# Nanobody variants against glutaredoxin 2

The target is glutaredoxin 2 from Gammaproteobacteria: MKPAVTLYHRDGCHLCERMLHELCSLRDELGFEIREVDIDEDPALRQRFHAKIPVLAVGEEILCCHFLDERGLRLELAGD

The starting nanobody, numbered sequentially rather than by an antibody scheme: EVQLLESGGGEVQPGGSLRLSCAASGFTISTFFMSWYRQAPGKQREWVSTIQESGSTAYAESVKGRFTISRDNAKNTLYLQMSSLRAEDTAVYYCAAFRATGYDYDGGDYWGQGTLVTVKP

Computed backbone of the complex, before any changes:
Amino acid sequence: MKPAVTLYHRDGCHLCERMLHELCSLRDELGFEIREVDIDEDPALRQRFHAKIPVLAVGEEILCCHFLDERGLRLELAGD
Amino acid sequence: EVQLLESGGGEVQPGGSLRLSCAASGFTISTFFMSWYRQAPGKQREWVSTIQESGSTAYAESVKGRFTISRDNAKNTLYLQMSSLRAEDTAVYYCAAFRATGYDYDGGDYWGQGTLVTVKP
């Protein structure tokens, strides 16, 4: 089973689009699945994340906000 | 008690420079994502820059090449060096801290009161 990373995002978010693009370019090399979660579909997620999207999480831990931390992602996936 | 206190705002001529500081107390900034936001009169708050827990940085396109975010973990202070300032940079600048780990709705995100930067026309 491939590890999953979760991208919390919102429609019209340019930073979210950039992070998703970067994740897609790394997906084959690093072997992970991308789960996209639209924060506007859940009031609790909107309240939690509206100021800090895009948010990339692995499990229950937030890895980075606003832009991809590629080094952090590689370290996190290597520790699986 | 948690506090983020911005300073360094003021009036400056176009092309000028300012350095904003954000002193944190009650928590350790190295375990947070630290950001600058700004809000001009009549506009929505906009993201300016973030420094990740890892130390990686990024900037909004409107400020890239002119602004530099940094932090001094020993002083528990976030900085924004602003250069080549323009009239459109006039805004209240806010420091923000977003928790990197753990589950925490309201207790993990902190905001300062803001410091005004005015770039004279």

All structures and binding changes here are a model's predictions for each variant, not measurements.

## Threonine 101 to serine and tyrosine 105 to aspartate

With these two CDR3 mutations, interaction with the target is predicted to be favoured over the starting design. The binder's Thr101 rests against target Glu61, and its Tyr105 against target Arg48, whereas the replacements only graze those partners. Aspartate may suit the positive charge of Arg48, but the contacts do not explain the gain. Both mutations are carried forward.

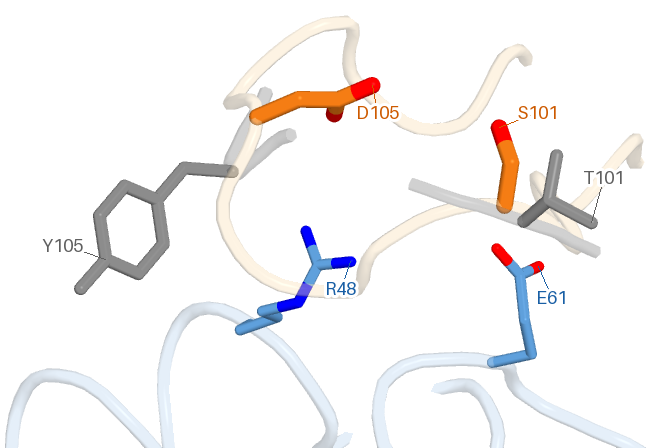
Threonine 101 to serine and tyrosine 105 to aspartate near target Arg48 and Glu61, with the old binder laid onto the new pose (old side chains gray, new orange, target blue). Only one of the repeated predictions is pictured each time, with dashes for its possible hydrogen bonds; only those that persist from model to model count as bonds in the text.

## Tyrosine 103 to aspartate

Carrying aspartate at 103, the binder is expected to attach about as firmly as the best design so far. Either side chain makes only marginal contact with target Arg48 and Glu60, so there seems little to gain or lose in this pose. Tyrosine stays.

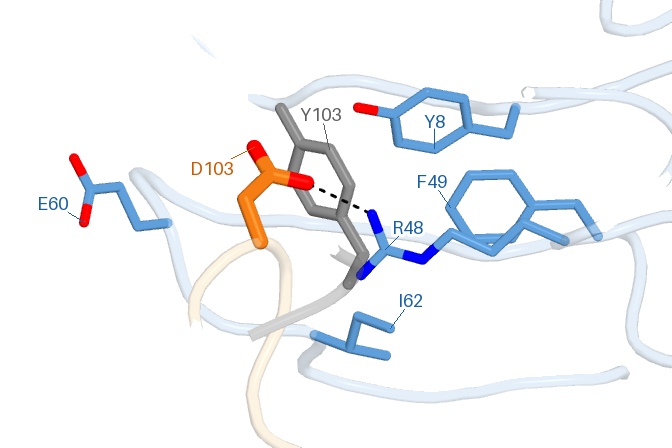
Tyrosine 103 to aspartate, with target Arg48, Glu60 and their neighbours.

## Serine 35 to arginine and serine 101 to glutamate

After these mutations, predicted affinity is far lower, and the complex cannot be modelled reliably. The binder's Ser35 lies just within reach of target His66, where arginine may not fit. Glutamate at 101 could also repel target Glu61. Either could be responsible, and neither is kept.

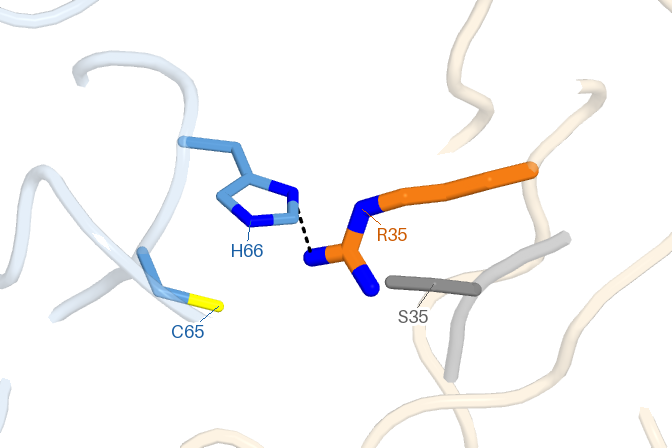
Serine 35 to arginine, with target Cys65 and His66.

## Alanine 58 to aspartate

The candidate with aspartate at 58 is predicted to bind far less strongly than the best design so far. Ala58 in CDR2 sits against target Phe67. The candidate has no dependable pose, but a likely cost is stripping water from a carboxylate beside that nonpolar ring. Alanine stays.

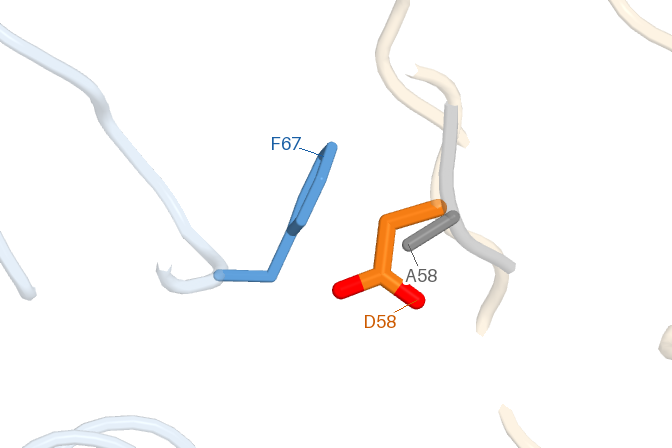
Alanine 58 to aspartate beside target Phe67, with the candidate laid onto the earlier pose.

## Phenylalanine 33 to leucine and aspartate 104 to tryptophan

For this pair, the predicted call is far worse, with no trustworthy placement of the binder. Phe33 in CDR1 covers the target strand from Ile62 to Cys65, which the smaller leucine may do poorly. The binder's Asp104 only brushes target Arg48, but a bulky tryptophan could disturb CDR3. The effects cannot be separated, and both mutations are dropped.

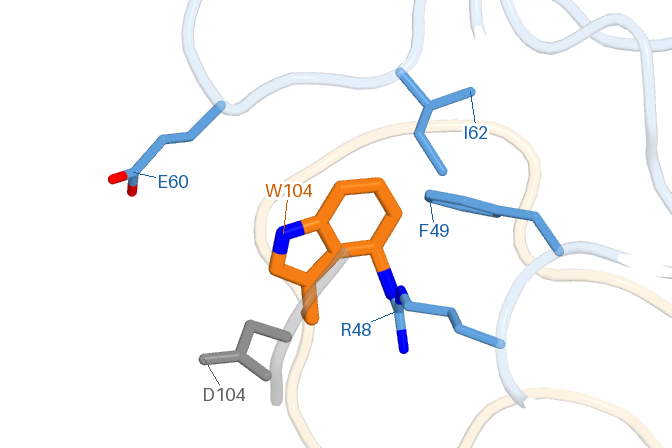
Aspartate 104 to tryptophan, with target Arg48, Phe49, Glu60 and Ile62.

## Glycine 102 to isoleucine

With isoleucine at 102, the modelled interaction is favoured. The binder's glycine offers only a backbone hydrogen bond to target Arg48. Isoleucine keeps it, nestles against target Tyr8 and Glu60, and adds a backbone-to-backbone hydrogen bond with Glu60. The binder's Tyr103 also settles against Glu60, although its Tyr37 loses packing on target His66.

A branched nonpolar side chain probably covers surface that glycine leaves bare, and may steady the loop. This candidate becomes the best design so far.

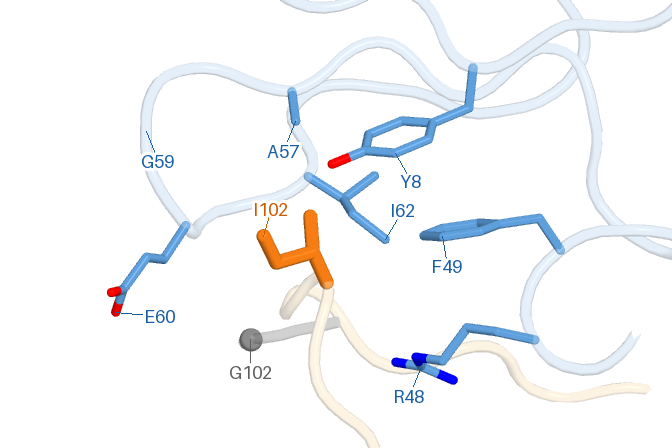
Glycine 102 to isoleucine, with target residues including Tyr8, Arg48, Phe49 and Glu60.

## Alanine 100 to proline and serine 101 to threonine

Carrying both mutations, the binder is predicted to attach less firmly. Proline preserves alanine's backbone hydrogen bond with target Ile62, and the binder's Ile102 gains contact with target Phe49. However, Ser101 in the best design so far has a backbone hydrogen bond to target Arg48, while threonine only skims target Glu60 to Ile62. The loop may sit less comfortably, and the pair is set aside.

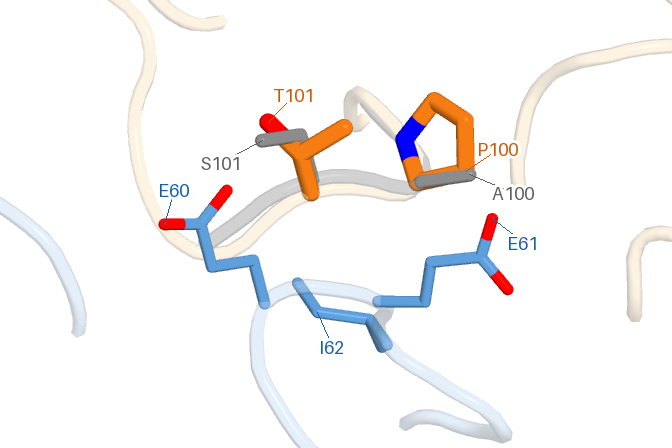
Alanine 100 to proline and serine 101 to threonine, with target Glu60, Glu61 and Ile62.

## Alanine 100 to proline

After the proline mutation alone, computed affinity is about the same. The backbone bond to target Ile62 persists, and the binder's Ile102 again reaches target Phe49. This points to threonine as the liability in the previous candidate, at least next to proline. Alanine remains in the best design so far.

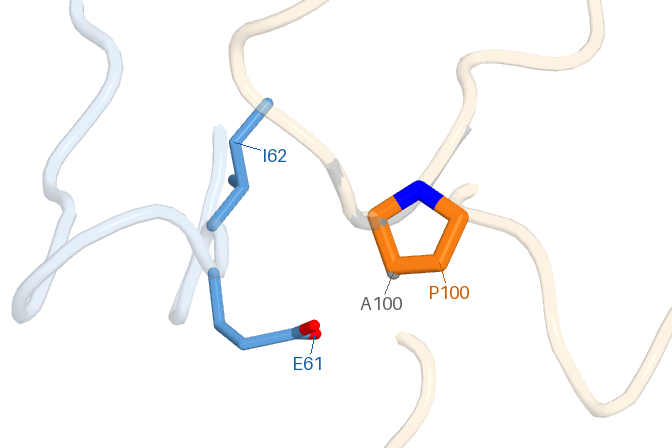
Alanine 100 to proline, with target Glu61 and Ile62.

## Serine 35 to glycine

The candidate with glycine at 35 is expected to bind far less strongly. Serine itself hardly meets target His66, yet without it the binder's Trp47 and Thr50 lose their hydrogen bonds to that histidine, and its Tyr37 loses one to the backbone of target Ala51. New contact between binder Gln52 and target Asp69 does not compensate. Ser35 probably supports the residues around His66, and it is retained.

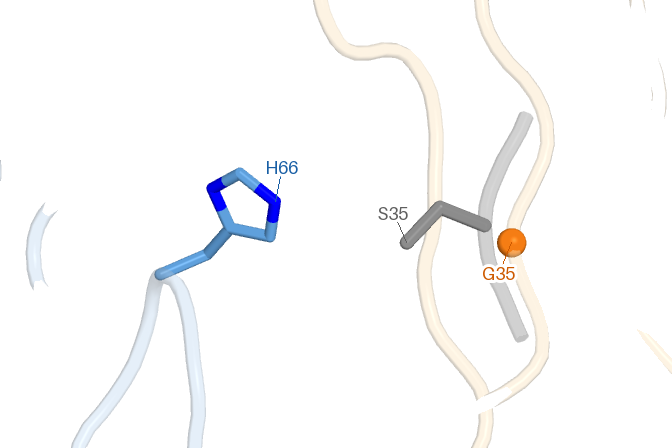
Serine 35 to glycine, with target His66.

## Serine 56 to glycine and serine 101 to arginine

The computed call on these mutations is far worse. Ser56 in CDR2 lies against target Phe67 and hydrogen bonds to target Asp69, and glycine does neither. The binder's Arg101 keeps the backbone bond to target Arg48 and adds a salt bridge to target Glu61, while its Ile102 gains contact with target Phe49, Ala57 and Ile62. The CDR2 loss may outweigh these gains, though neither mutation is tested alone. Both are dropped.

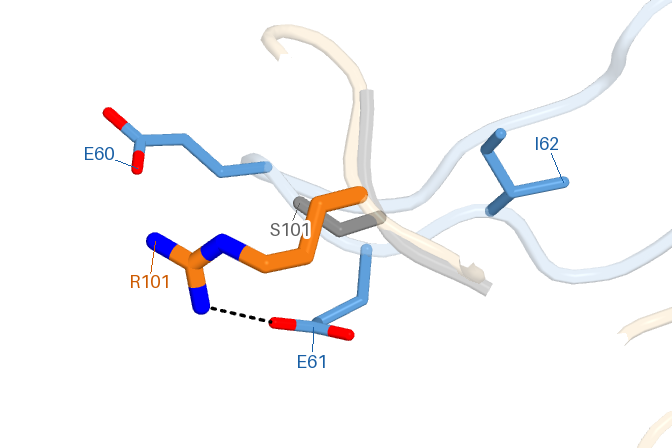
Serine 101 to arginine, with target Glu60, Glu61 and Ile62.

## Phenylalanine 98 to glutamate

With glutamate at 98, interaction is predicted to be strongly disfavoured. Phe98 in CDR3 presses against target Lys52 and His66. Glutamate could in principle pair with the lysine, but no reliable pose emerges, suggesting that charge cannot replace the ring's broad surface. Phenylalanine stays.

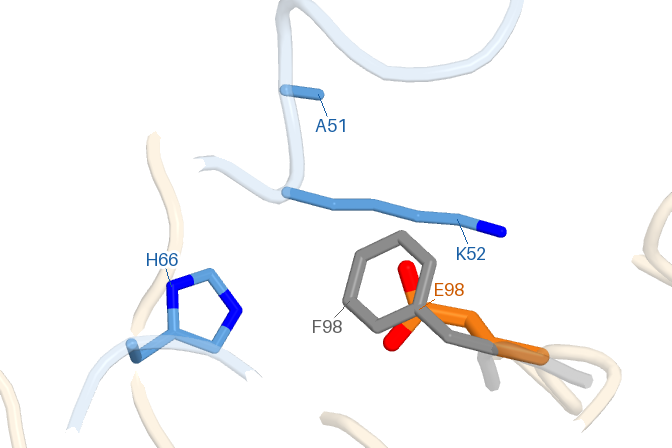
Phenylalanine 98 to glutamate, with target Ala51, Lys52 and His66.

## Phenylalanine 33 to tyrosine

Carrying tyrosine at 33, the binder is expected to attach less firmly. The ring still covers target Ile62 to Cys65 and now hydrogen bonds to the backbone of Ile62 and Leu63, but the binder's Ser56 loses its bond to target Asp69. Accommodating the hydroxyl may shift CDR2, or cost more in lost hydration than the new bonds repay. The mutation is not kept.

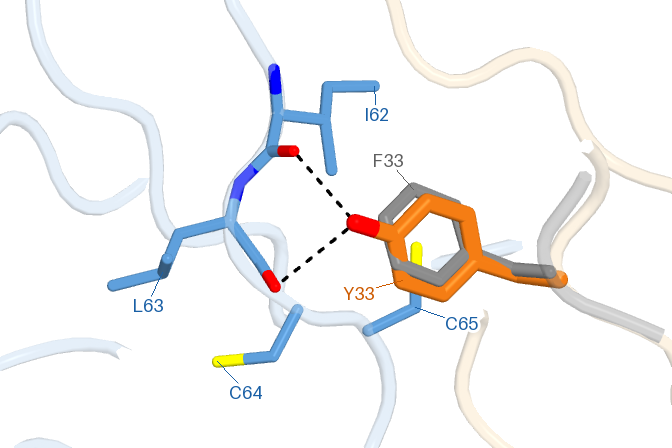
Phenylalanine 33 to tyrosine, with target Ile62 to Cys65.

## Serine 101 to tyrosine

After this mutation, predicted affinity is essentially unchanged. The binder gives up serine's backbone bond to target Arg48, and tyrosine instead leans on target Glu60 and hydrogen bonds to it. The exchange appears roughly even, and serine stays.

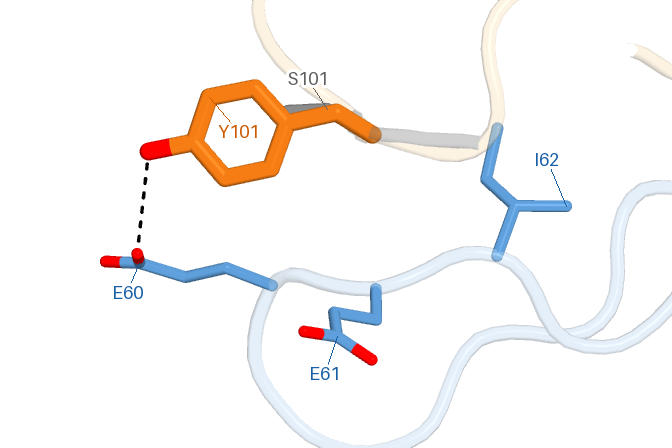
Serine 101 to tyrosine, with target Glu60, Glu61 and Ile62.

## Serine 56 to aspartate and tyrosine 103 to glutamate

This doubly acidic candidate is predicted to bind far less strongly than the best design so far. The binder's Asp56 still touches target Phe67, but puts a negative charge beside target Asp69, where serine makes a hydrogen bond. Its Glu103 likewise faces target Glu60, giving up tyrosine's packing and hydrogen bond there and a backbone bond to target Arg48. Repulsion at either site plausibly outweighs new contact between binder Ile102 and target Ile62. Neither mutation is kept.

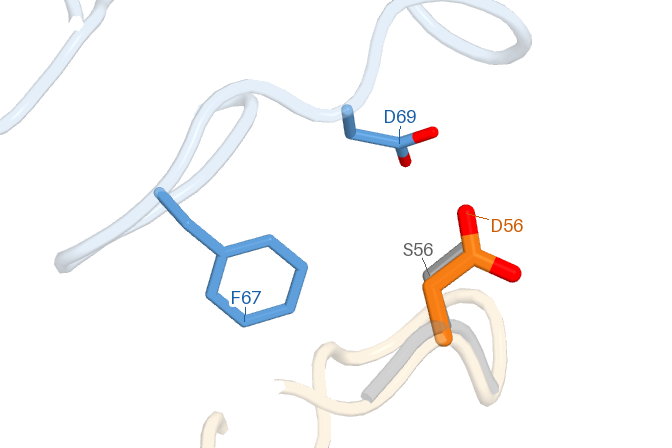
Serine 56 to aspartate, with target Phe67 and Asp69.

## Glutamate 53 to valine and alanine 100 to proline

Here the predicted call is better. Neither residue at CDR2 position 53 makes lasting contact with the target, and proline keeps the backbone bond to target Ile62. Since proline alone is neutral, valine appears to supply the gain, by itself or together with proline. The contacts do not say why, although removing negative charge from a loop that approaches target Asp69 could help. Both mutations are carried forward.

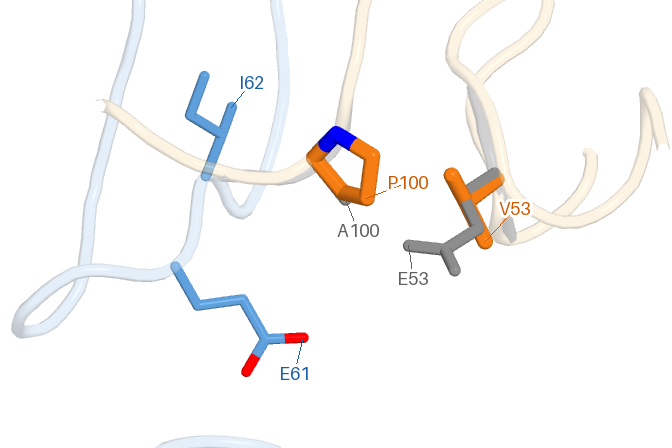
Glutamate 53 to valine and alanine 100 to proline, with target Glu61 and Ile62.

## Serine 101 to tyrosine, beside Pro100

With tyrosine at 101 in this new background, the modelled interaction is largely unaffected. Serine now only grazes target Glu60 and Ile62. Tyrosine adds packing against target Glu61, but the binder's Tyr103 loses its hydrogen bond to target Glu60, perhaps cancelling the benefit. Serine is retained.

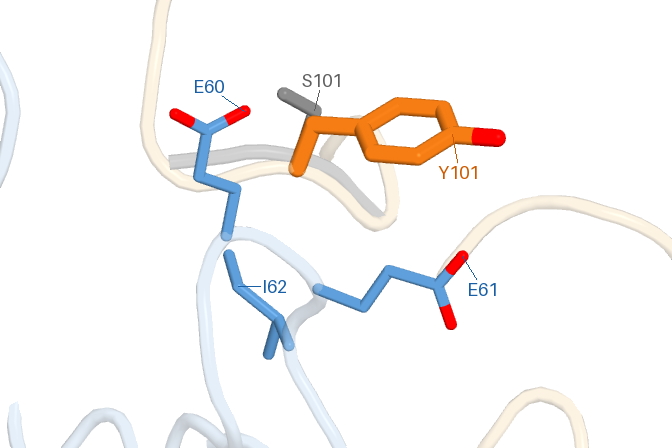
Serine 101 to tyrosine, with target Glu60, Glu61 and Ile62.

## Glutamine 52 to asparagine and isoleucine 102 to valine

Carrying these two shorter side chains, the binder is predicted to attach far less firmly. Gln52 in CDR2 lies against target Cys64 and Phe67 and hydrogen bonds to the backbone of Cys65 and Phe67. Asparagine retains only the Phe67 packing.

The binder's Val102 keeps isoleucine's contacts and adds others with target Ile62 and Arg48, though its Tyr103 loses the bond to target Glu60. Lost reach at 52 is the likelier cause, but is not isolated. Both mutations are dropped.

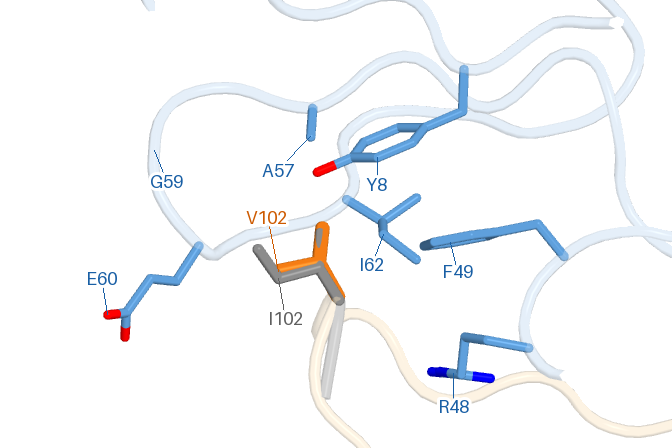
Isoleucine 102 to valine, with target residues including Tyr8, Phe49, Glu60 and Ile62.

## Glutamine 52 to methionine and arginine 99 to isoleucine

After these mutations, computed affinity is far lower. Methionine lacks glutamine's amide, loses the bonds to the target backbone and touches only target Cys64. The binder's Tyr37 and Thr50 lose their bonds to target His66, and its Trp47 trades target Leu15 for Phe67.

The binder's Arg99 scarcely reaches target Ile62, whereas Ile99 and Ser101 gain backbone bonds to target Arg48. The missing amide probably unsettles the interface, although isoleucine may contribute. Neither mutation is kept.

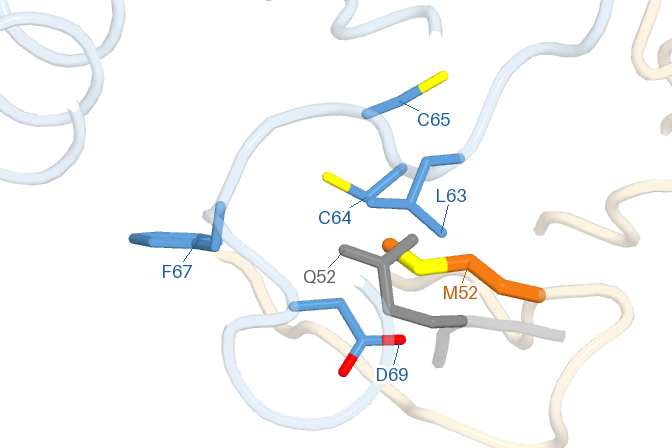
Glutamine 52 to methionine, with target Leu63, Cys64, Cys65, Phe67 and Asp69.

## The best design and what the target wants

The best design overall: EVQLLESGGGEVQPGGSLRLSCAASGFTISTFFMSWYRQAPGKQREWVSTIQVSGSTAYAESVKGRFTISRDNAKNTLYLQMSSLRAEDTAVYYCAAFRPSIYDDDGGDYWGQGTLVTVKP

It combines glutamate 53 to valine, alanine 100 to proline, threonine 101 to serine, glycine 102 to isoleucine and tyrosine 105 to aspartate. Its predicted binding is far better than that of the starting design, and its interface is modelled with confidence.

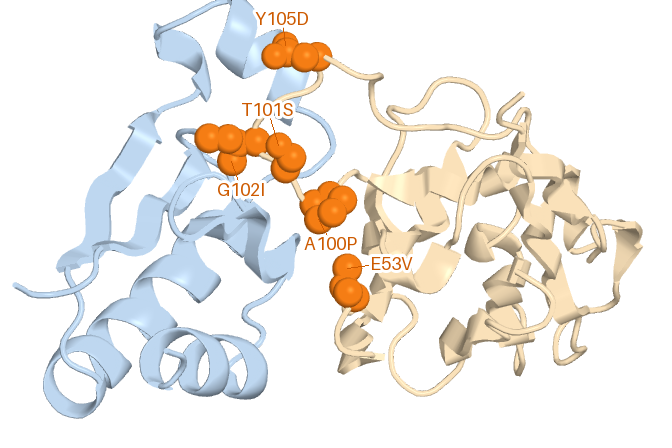
The final complex, with the target pale blue, the binder pale orange and side chains that differ from the start as orange spheres.

The predictions favour a close fit around the target stretch from Ile62 to Asp69. On the binder, that means phenylalanine at 33 over the strand, and Tyr37, Trp47, Thr50 and Phe98 around target His66, apparently supported by serine at 35. In CDR2, they favour glutamine at 52 to reach the target backbone, alanine at 58 against target Phe67, and serines at 54 and 56 bonding to target Asp69.

In CDR3, they favour a branched nonpolar residue at 102 against target Tyr8 and Phe49, with backbone bonds from 100 and 102 to target Ile62 and Glu60. The binder's Tyr103, Asp109 and Trp111 complete the interface at target Glu60, Lys52 and Ala51, respectively. Binder position 100 accepts alanine or proline, and 101 serine or tyrosine.

The predictions argue against acidic side chains facing target Glu60, Phe67 or Asp69, against replacing the binder's Phe33 or Phe98, and against resizing its Ser35. Every candidate that loses hydrogen bonds to the target stretch from Cys65 to Asp69 is predicted to bind less well, even when it gains contacts elsewhere.